User: How does an antibody grip a site that mixes exposed acidic side chains with a hydrophobic patch between helix and strand? The target is a DUF6894 domain-containing protein from an unclassified Tardiphaga, and the binder is an Fv.

Target: MPLFYFHLVAARATVLDEDGIRLADREKALAYARDLMDELARSVKTTGSVIVVENDDDGEMFEVPPLGPSH

Starting Fv: VH: QVHLVQSGAEVKKPGASVKVSCKASGYISTTSRLHWVRQAPGQRLEWMGWIRPFVGQTRYSQKFQDRVTITRDTSASTAYMELSSLRSEDTAVYYCALLLGRFIPDGSIIWGQGTMVTVSS VL: DIVMTQSPDSLAVSLGERATINCKSSQNLYDLFFEESYLAWYQQKPGQPPKLLFYWASTRASGVPDRFSGSGSGTDFTLTISSLQAEDVAVYYCHQYKRSVWTFGGGTKVEIK

This is the structural model for those sequences.
């Protein structure tokens, strides 16, 4: 199973994921990232932040929510 | 609310193994992490390891990694800590503690009631 | 691993007087995003599990009396009991949870003088 890291990124702060988590594929990683975003929504400090998902096996990265004008 | 209920006290001989259970009632998120911590009489709290109940991933303290095994049964909402090759210095209260999520700041650490394990000849 | 050092090991305080407990971490516990430090305080009475007093160093847990306060940031933290009561006789522990490997202070035993 690929090892995914889930980093919290905002304008002037980054919280690195120390341990990562093994998940079957990118779809499972996306679901986990959305669970983290739901958790952040309960915090007063969520404005302007994204989760950057890093696949340690191939070096791919993507943002949650995805980049775009409607985000 | 989440509550953690641990199995009852145990008395063991040196060289035996003990398996302590920790049952969660209530919602456990996919981001939760369950820790095992022990306290010998008069000593500080000592971390043993954690499990991610969602996937079964574990991490162990270097001190305990050769003797501790942490597992879970998802259908029973229960985690287990097994300590093998028991010695008298393993006499302690064993706690499970649940970190409810990565980013939930509002007192997200829930402790079980503790399980006394006595190792004596 | 992050080493947690408490002082003093024991403290005798007269009823109604101030008790001050210090905790120092070997690494910075501050988080720039949340603007908080990953430090918890516990009270433990004989035969009982630890009771959470504070998290984020200074955020009071439910049911904790106002005479308790947590302060500090980064590496130096303080638990204060402004007016010691008989029921406050206990051992107090600090706990860092910044790293996934948890570490605890050695404890401070508070007694009535």
């Amino acid at each position: 199973m690929p090892l995914f890291y889930f980093h919290l990124v905002a304008a002037r702060a980054t919280v690195l994921d120390e341990d990562g988590i093994r998940l079957a594929d990118r779809e499972k990683a996306l679901a986990y990232a959305r669970d983290l975003m739901d958790e952040l929504a309960r915090s007063v400090k969520t404005t302007g932040s994204v989760i950057v998902v890093e696949n340690d096996d191939d070096g791919e990265m993507f943002e949650v929510p995805p980049l775009g004008p409607s985000h | 609310q989440v509550h953690l209920v641990q199995s009852g006290a145990e008395v063991k001989k040196p060289g035996a193994s003990v398996k302590v259970s920790c049952k969660a009632s209530g919602y456990i998120s996919t981001t939760s992490r369950l820790h095992w911590v022990r306290q010998a009489p008069g000593q500080r709290l000592e971390w043993m390891g954690w499990i991610r109940p969602f996937v079964g991933q574990t991490r162990y303290s270097q001190k305990f990694q050769d003797r501790v095994t942490i597992t879970r049964d998802t259908s029973a909402s229960t985690a287990y800590m097994e300590l093998s090759s028991l010695r008298s210095e393993d006499t302690a209260v064993y706690y499970c503690a649940l970190l409810l999520g990565r980013f939930i700041p509002d007192g997200s650490i829930i402790w079980g009631q503790g399980t006394m394990v006595t190792v004596s000849s | 691993d992050i080493v947690m050092t408490q002082s003093p090991d024991s403290l005798a305080v007269s009823l109604g007087e101030r008790a001050t407990i210090n905790c120092k971490s070997s690494q910075n516990l501050y988080d720039l995003f949340f603007e908080e430090s990953y430090l918890a305080w516990y009270q433990q009475k004989p035969g009982q599990p630890p009771k959470l007093l504070f998290y984020w160093a200074s955020t009071r847990a439910s049911g904790v009396p106002d005479r308790f306060s947590g302060s500090g940031s980064g590496t130096d933290f303080t638990l204060t009991i402004s007016s010691l009561q008989a029921e406050d006789v206990a051992v107090y522990y600090c706990h860092q949870y910044k790293r996934s490997v948890w570490t605890f202070g050695g404890g401070t035993k508070v007694e009535i003088k």

Expert: It has to accommodate the charges while covering the nonpolar surface. All structures here are modelled, and all binding effects are predicted from them rather than measured. Numbering is sequential along each chain; residues marked heavy or light belong to the antibody.

Initially, heavy Phe103 and light Phe33 and Phe34 cover the patch around target Leu8 and Leu40. Heavy Arg33, heavy Arg59 and light Arg99 form salt bridges with the loop carrying target Glu18 and Asp19. Each step is compared with the template, the best design so far.

User: Does mutating heavy isoleucine 104 to leucine retain, exceed or fall short of the starting design's binding?

Expert: It is predicted to exceed it. This CDR-H3 residue still rests against Glu39 on the target's helix, and its backbone now hydrogen-bonds to it. Moving the side chain's branch away from the backbone may help the loop settle. Leucine enters the template.

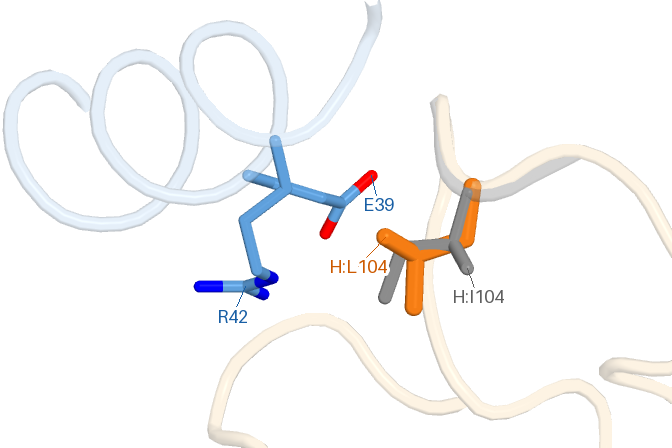
Heavy isoleucine 104 to leucine beside target Glu39 and Arg42, with the old side chain gray, the new one orange and target residues blue. Here and below, any dashes link polar atoms that lie close in one sampled model; the text counts only contacts that most of the models share.

User: Verdict on heavy threonine 31 to glutamate with light arginine 99 to valine?

Expert: Strongly detrimental, by prediction. In CDR-H1, heavy Glu31 gains a hydrogen bond to target Tyr32 but loses threonine's bond to target Glu39, which it may repel. In CDR-L3, valine gives up the salt bridge to target Glu18. Heavy Thr30 and Arg102 also lose hydrogen bonds to the helix. Either mutation could be responsible, and neither is kept.

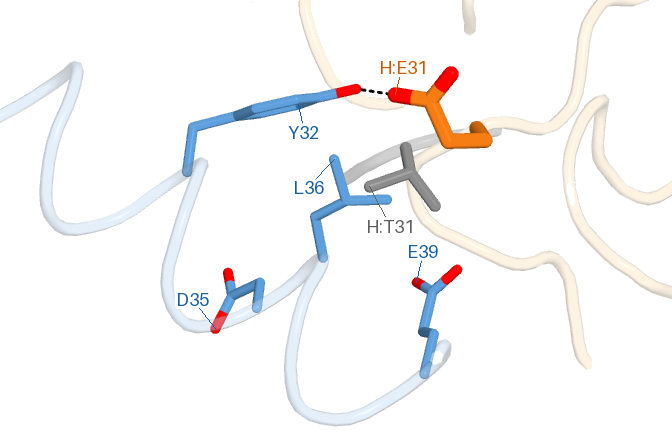
Heavy threonine 31 to glutamate, with target Tyr32, Asp35, Leu36 and Glu39.

User: Is binding lower or higher after light aspartate 31 to isoleucine and light serine 100 to histidine?

Expert: Much lower in the model, so the template stands. Light position 31 only grazes target Val15 either way. Light Ser100 in CDR-L3 hydrogen-bonds to target Glu18 and Asp19, while histidine loses those bonds, perhaps because its ring fits poorly. Heavy Arg52 also loses its bond to target Tyr32.

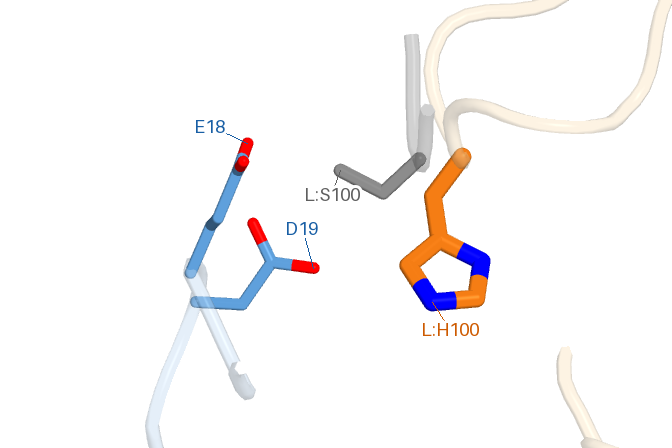
Light serine 100 to histidine, with target Glu18 and Asp19.

User: What does heavy valine 55 to threonine do to the interaction?

Expert: It is predicted to loosen it, so valine stays. Both side chains lie against target Ile21 from CDR-H2, and the contacts offer no clear explanation. Replacing a methyl with a hydroxyl may suit that nonpolar neighbour less well.

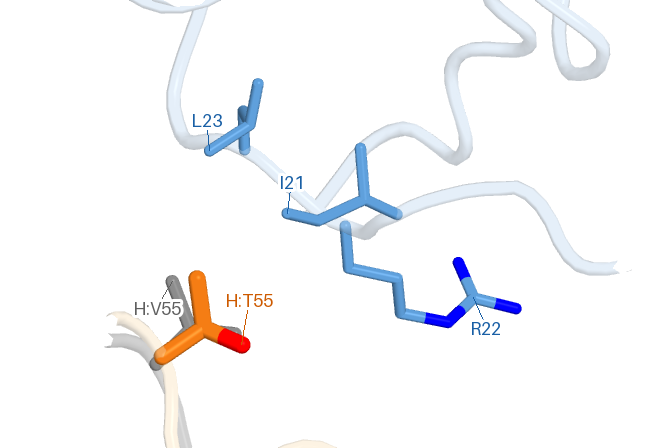
Heavy valine 55 to threonine, with target Ile21, Arg22 and Leu23.

User: Is heavy valine 55 to lysine with light leucine 32 to glutamate an improvement or a regression?

Expert: A large predicted regression, and both are dropped. Lysine reaches beyond target Ile21 to Leu23 and Tyr32 but finds no salt bridge. In CDR-L1, glutamate largely gives up leucine's contact with target Ala13. Both put charge where a hydrophobic side chain sat, which plausibly costs more than the added reach earns.

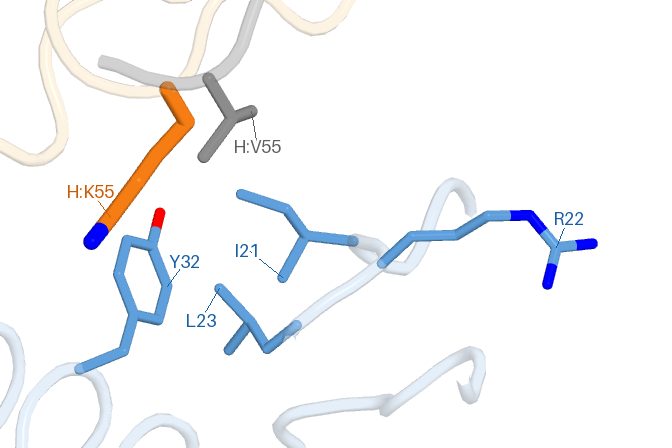
Heavy valine 55 to lysine, with target Ile21, Leu23 and Tyr32.

User: With heavy arginine 33 to lysine and light phenylalanine 33 to tyrosine, is the template's binding retained, exceeded or missed?

Expert: Exceeded, according to the prediction. Lysine preserves the salt bridge to target Asp19. Tyrosine keeps its ring against target Leu8, Ala10 and Val15, trades Ala13 for Leu40, and hydrogen-bonds to target Ser49. A hydroxyl suits the polar rim of a hydrophobic patch, though its contribution cannot be separated from lysine's. Both join the template.

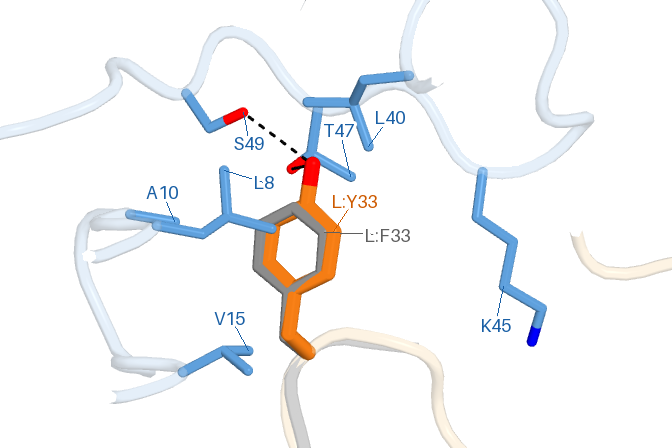
Light phenylalanine 33 to tyrosine, with target Leu8, Ala10, Val15, Leu40 and Ser49.

User: What is the verdict on heavy lysine 33 to glutamate with heavy glycine 101 to asparagine?

Expert: Predicted to be very detrimental; neither is kept. The salt bridge to target Asp19 disappears, as expected when acid faces acid, and asparagine only brushes target Leu40. The antibody shifts: heavy Arg52 pairs with Asp19 instead, while heavy Thr30 loses its bond to target Asp35 and heavy Thr31 leaves target Tyr32 and Leu36.

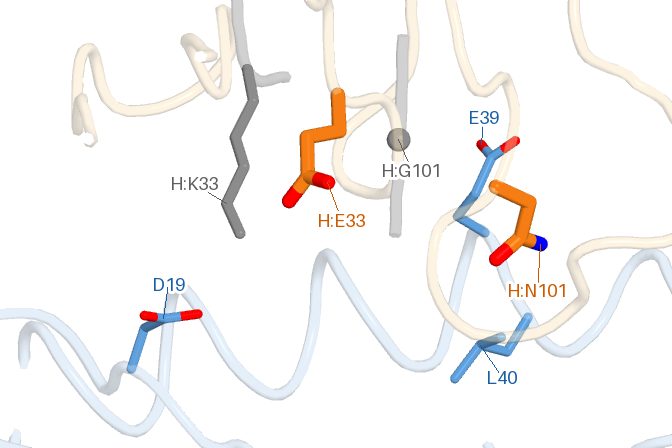
Heavy lysine 33 to glutamate and heavy glycine 101 to asparagine, with target Asp19, Glu39 and Leu40.

User: Does heavy arginine 52 to tryptophan make binding lower or higher?

Expert: Far lower, as modelled, so the template is unchanged. This CDR-H2 arginine touches target Ile21 and hydrogen-bonds to target Tyr32 and the Gly20 backbone. Tryptophan lies against Ile21 and Tyr32 without those bonds, although heavy Gln57 gains one to the target's Arg22 backbone. The rigid, bulky ring may be awkward here.

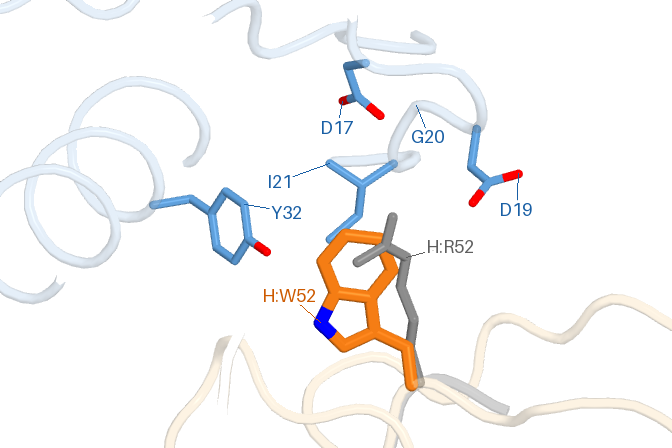
Heavy arginine 52 to tryptophan, with target Gly20, Ile21 and Tyr32.

User: Say what heavy arginine 59 to lysine and light tyrosine 33 to histidine do to the interaction.

Expert: Nothing notable is predicted; it holds, and the template stays. Lysine maintains the salt bridges to target Glu18 and Asp19, suggesting that either positive side chain serves. Histidine keeps target Leu8 and exchanges the Ser49 bond for one to the target's Lys45 backbone, perhaps offsetting its smaller hydrophobic footprint.

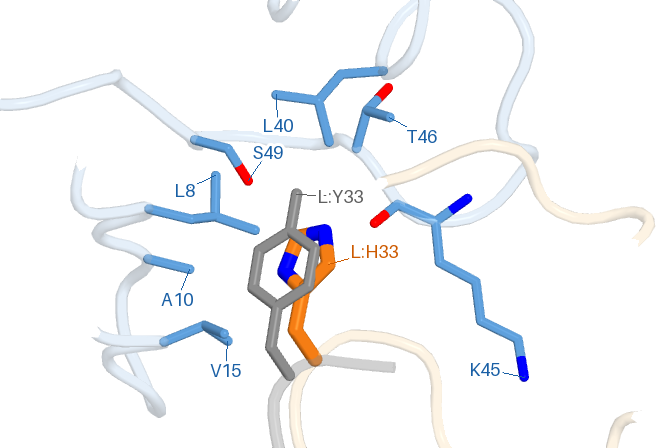
Light tyrosine 33 to histidine, with target Leu8, Lys45 and Ser49.

User: Improvement or regression for heavy glutamine 57 to arginine with heavy proline 105 to arginine?

Expert: A severe predicted regression, and both are discarded. In the template, heavy Gln57 bonds to the target's Gly20 backbone and heavy Pro105 rests against target Ser43. The variant cannot be placed reliably, so its contacts are unknown. Losing proline might unsettle CDR-H3, but that is conjecture.

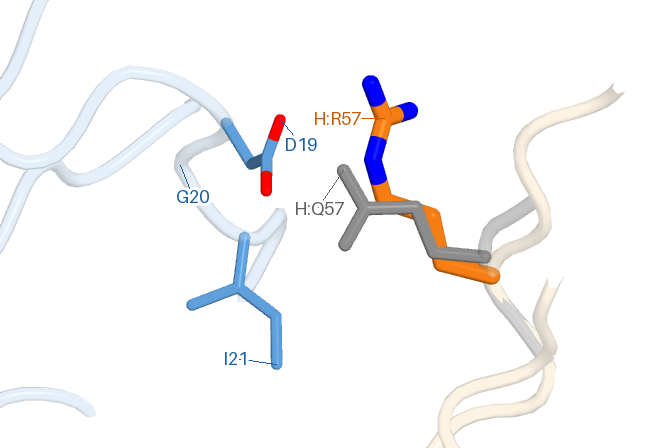
Heavy glutamine 57 to arginine, with target Asp19, Gly20 and Ile21.

User: Does heavy leucine 104 to phenylalanine with light arginine 99 to tyrosine match, exceed or fall short of the template?

Expert: It falls short in predicted binding and is not kept. Phenylalanine still meets target Glu39, with a backbone hydrogen bond. Light Arg99 only skims target Glu18 in this template, as does tyrosine. The contacts leave the decline unexplained, though removing positive charge near an acidic loop could matter.

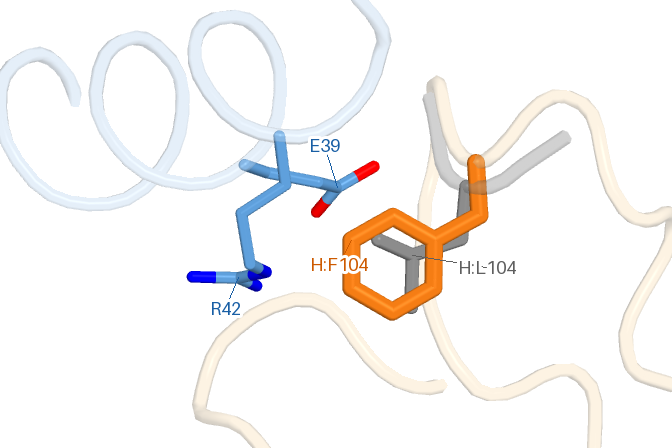
Heavy leucine 104 to phenylalanine, with target Glu39 and Arg42.

User: Verdict on heavy glycine 101 to proline with light serine 100 to aspartate?

Expert: Highly detrimental in the prediction, with no trustworthy placement of the antibody; the template remains. Aspartate would put negative charge where serine bonds to target Glu18 and Asp19. Proline would constrain CDR-H3 where glycine lies near target Glu39. Either could plausibly disrupt the fit.

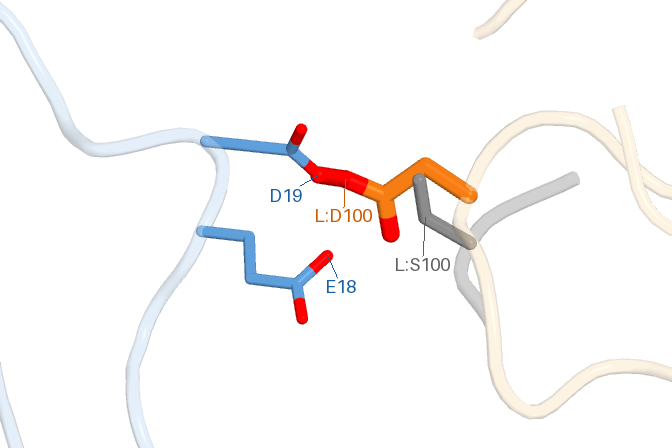
Light serine 100 to aspartate, with target Glu18 and Asp19.

User: Is binding lower or higher with heavy arginine 52 to isoleucine and heavy aspartate 106 to glycine?

Expert: Higher, by prediction, and both enter the template. Isoleucine gives up arginine's hydrogen bonds but stays against target Ile21, a natural hydrophobic match, while heavy Gln57 gains a bond to the target's Arg22 backbone. Tryptophan loses and gains the same bonds, so they alone cannot explain its result. Heavy position 106 has no lasting target contact either way; glycine might help by freeing the loop or removing charge near an acidic target. The credit cannot be divided.

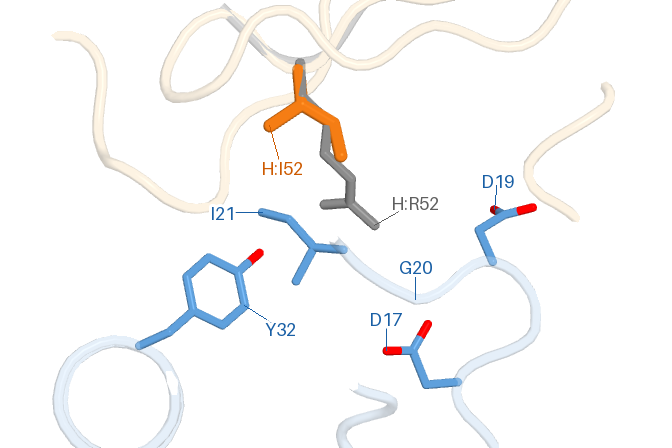
Heavy arginine 52 to isoleucine, with target Gly20, Ile21 and Tyr32.

User: What do heavy valine 55 to threonine and light aspartate 31 to serine do to the interaction?

Expert: The modelled interaction holds about level, so neither is adopted. Threonine still touches target Ile21, and serine, like aspartate, only grazes target Val15. Heavy Leu104 bonds through its backbone to target Glu39, while light Phe34 leaves target Leu8. Threonine's earlier cost may depend on its surroundings or be offset by serine.

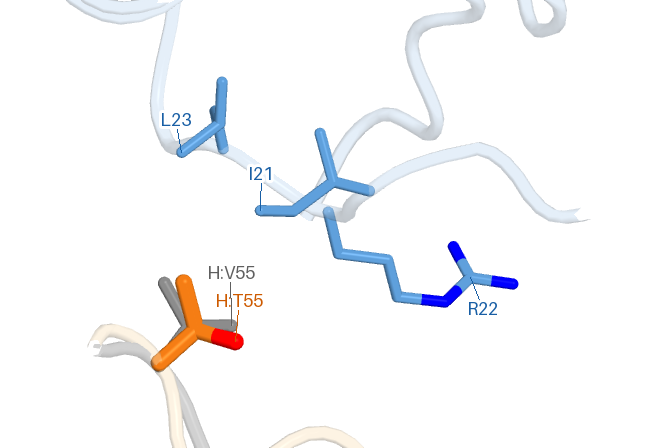
Heavy valine 55 to threonine, with target Ile21, Arg22 and Leu23.

User: Is heavy glycine 101 to arginine with light serine 100 to threonine an improvement or a regression?

Expert: A predicted regression, so the template stays. Threonine preserves serine's hydrogen bonds and adds contact with target Asp19. Arginine reaches target Glu39 but approaches target Arg42, where like charges may repel. Heavy Arg102 loses its bond to the target's Val15 backbone, and light Tyr33 leaves target Leu40. Arginine is the likelier cause, though it is not tested alone.

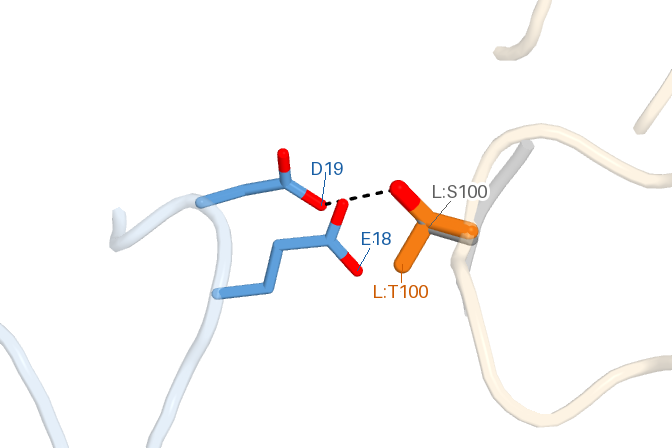
Light serine 100 to threonine, with target Glu18 and Asp19.

User: Does heavy threonine 30 to tyrosine with heavy leucine 104 to tyrosine retain, exceed or fall short of the template's binding?

Expert: It is expected to fall far short, and neither is retained. Heavy Tyr30 touches target Asp35 without threonine's hydrogen bond, and heavy Tyr104 makes only glancing contact with target Glu39 and Ser43. Large rings may sit poorly against this face of the helix.

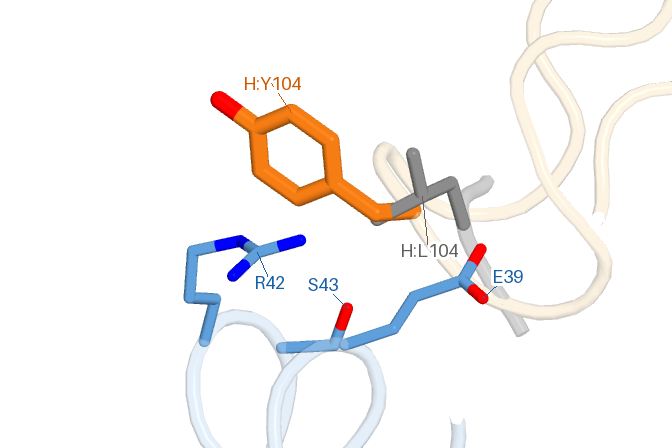
Heavy leucine 104 to tyrosine, with target Glu39, Arg42 and Ser43.

User: And the verdict on heavy threonine 31 to tyrosine with heavy phenylalanine 103 to tyrosine?

Expert: Sharply detrimental, as computed; both are dropped. Heavy Tyr31 spreads along the helix but loses the hydrogen bond to target Glu39. Heavy Tyr103 loses contact with target Ile51 and the backbone bond to target Ser43, and heavy Arg102 releases target Val15. Unlike the rim beside light Tyr33, this hydrophobic pocket may offer a hydroxyl no partner.

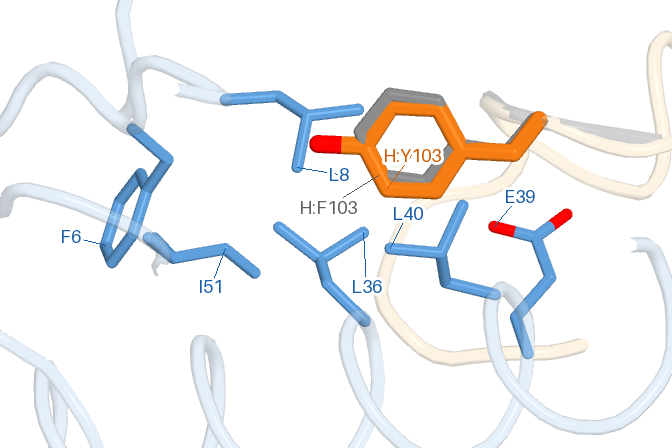
Heavy phenylalanine 103 to tyrosine, with target Leu8, Leu36, Leu40 and Ile51.

User: Lower or higher binding after heavy isoleucine 52 to alanine and heavy phenylalanine 103 to valine?

Expert: Predicted binding is much lower, and the template stands. Alanine no longer reaches target Ile21. Valine keeps target Glu39 and Leu40 but loses Leu8, Leu36 and Ile51. New contacts elsewhere, including a bond from heavy Ser29 to target Glu39, apparently cannot repay the lost hydrophobic coverage.

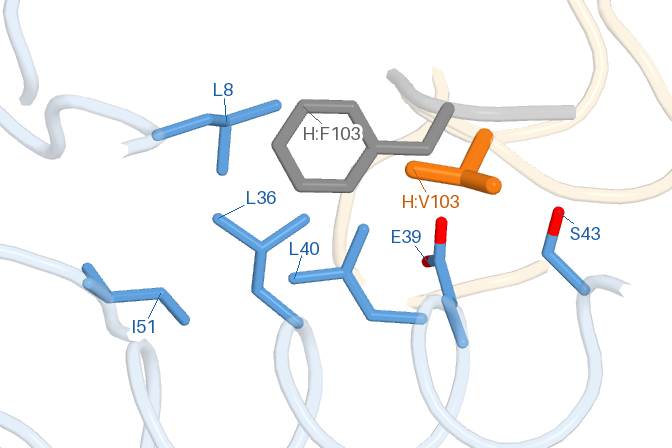
Heavy phenylalanine 103 to valine, with target Leu8, Leu36, Leu40 and Ile51.

User: Which design is best overall, and what does this target want?

Expert: The best carries heavy Lys33, Ile52, Leu104 and Gly106 with light Tyr33. Its interface is confidently modelled, and its predicted binding is far better than the start's.

Final Fv: VH: QVHLVQSGAEVKKPGASVKVSCKASGYISTTSKLHWVRQAPGQRLEWMGWIIPFVGQTRYSQKFQDRVTITRDTSASTAYMELSSLRSEDTAVYYCALLLGRFLPGGSIIWGQGTMVTVSS VL: DIVMTQSPDSLAVSLGERATINCKSSQNLYDLYFEESYLAWYQQKPGQPPKLLFYWASTRASGVPDRFSGSGSGTDFTLTISSLQAEDVAVYYCHQYKRSVWTFGGGTKVEIK

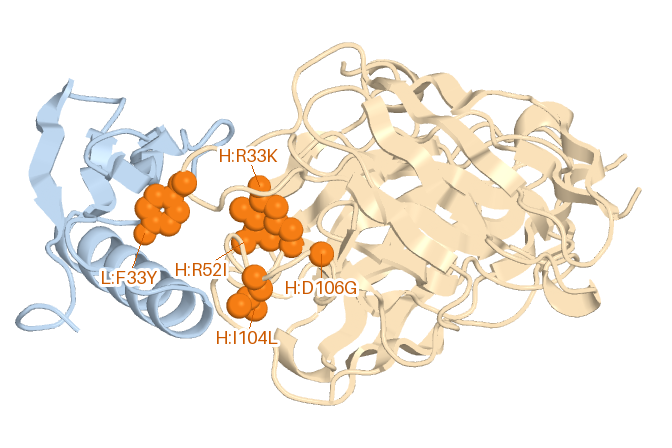
The final complex, with the target pale blue, the antibody pale orange and side chains that differ from the start as orange spheres.

The predictions favor aromatic coverage of the patch around target Leu8 and Leu40, with heavy Phe103 in the pocket, light Phe34 alongside, and light Tyr33 bonding to target Ser49 at the rim. Heavy Arg102, never varied, hydrogen-bonds to the target's backbone nearby.

At target Glu18 and Asp19, they favor positive side chains at heavy 33 and 59 and a small hydroxyl at light 100. Target Ile21 suits medium aliphatic residues at heavy 52 and 55. Along the helix, they favor threonines at heavy 30 and 31 and leucine at heavy 104, with glycine retained at heavy 101.

They disfavor acids facing the target's acids, bulky rings at heavy 30, 31, 52 and 104, and shrinking heavy Phe103 or adding a hydroxyl to it. Most of these preferences come from paired mutations, so the evidence for any single position is tentative.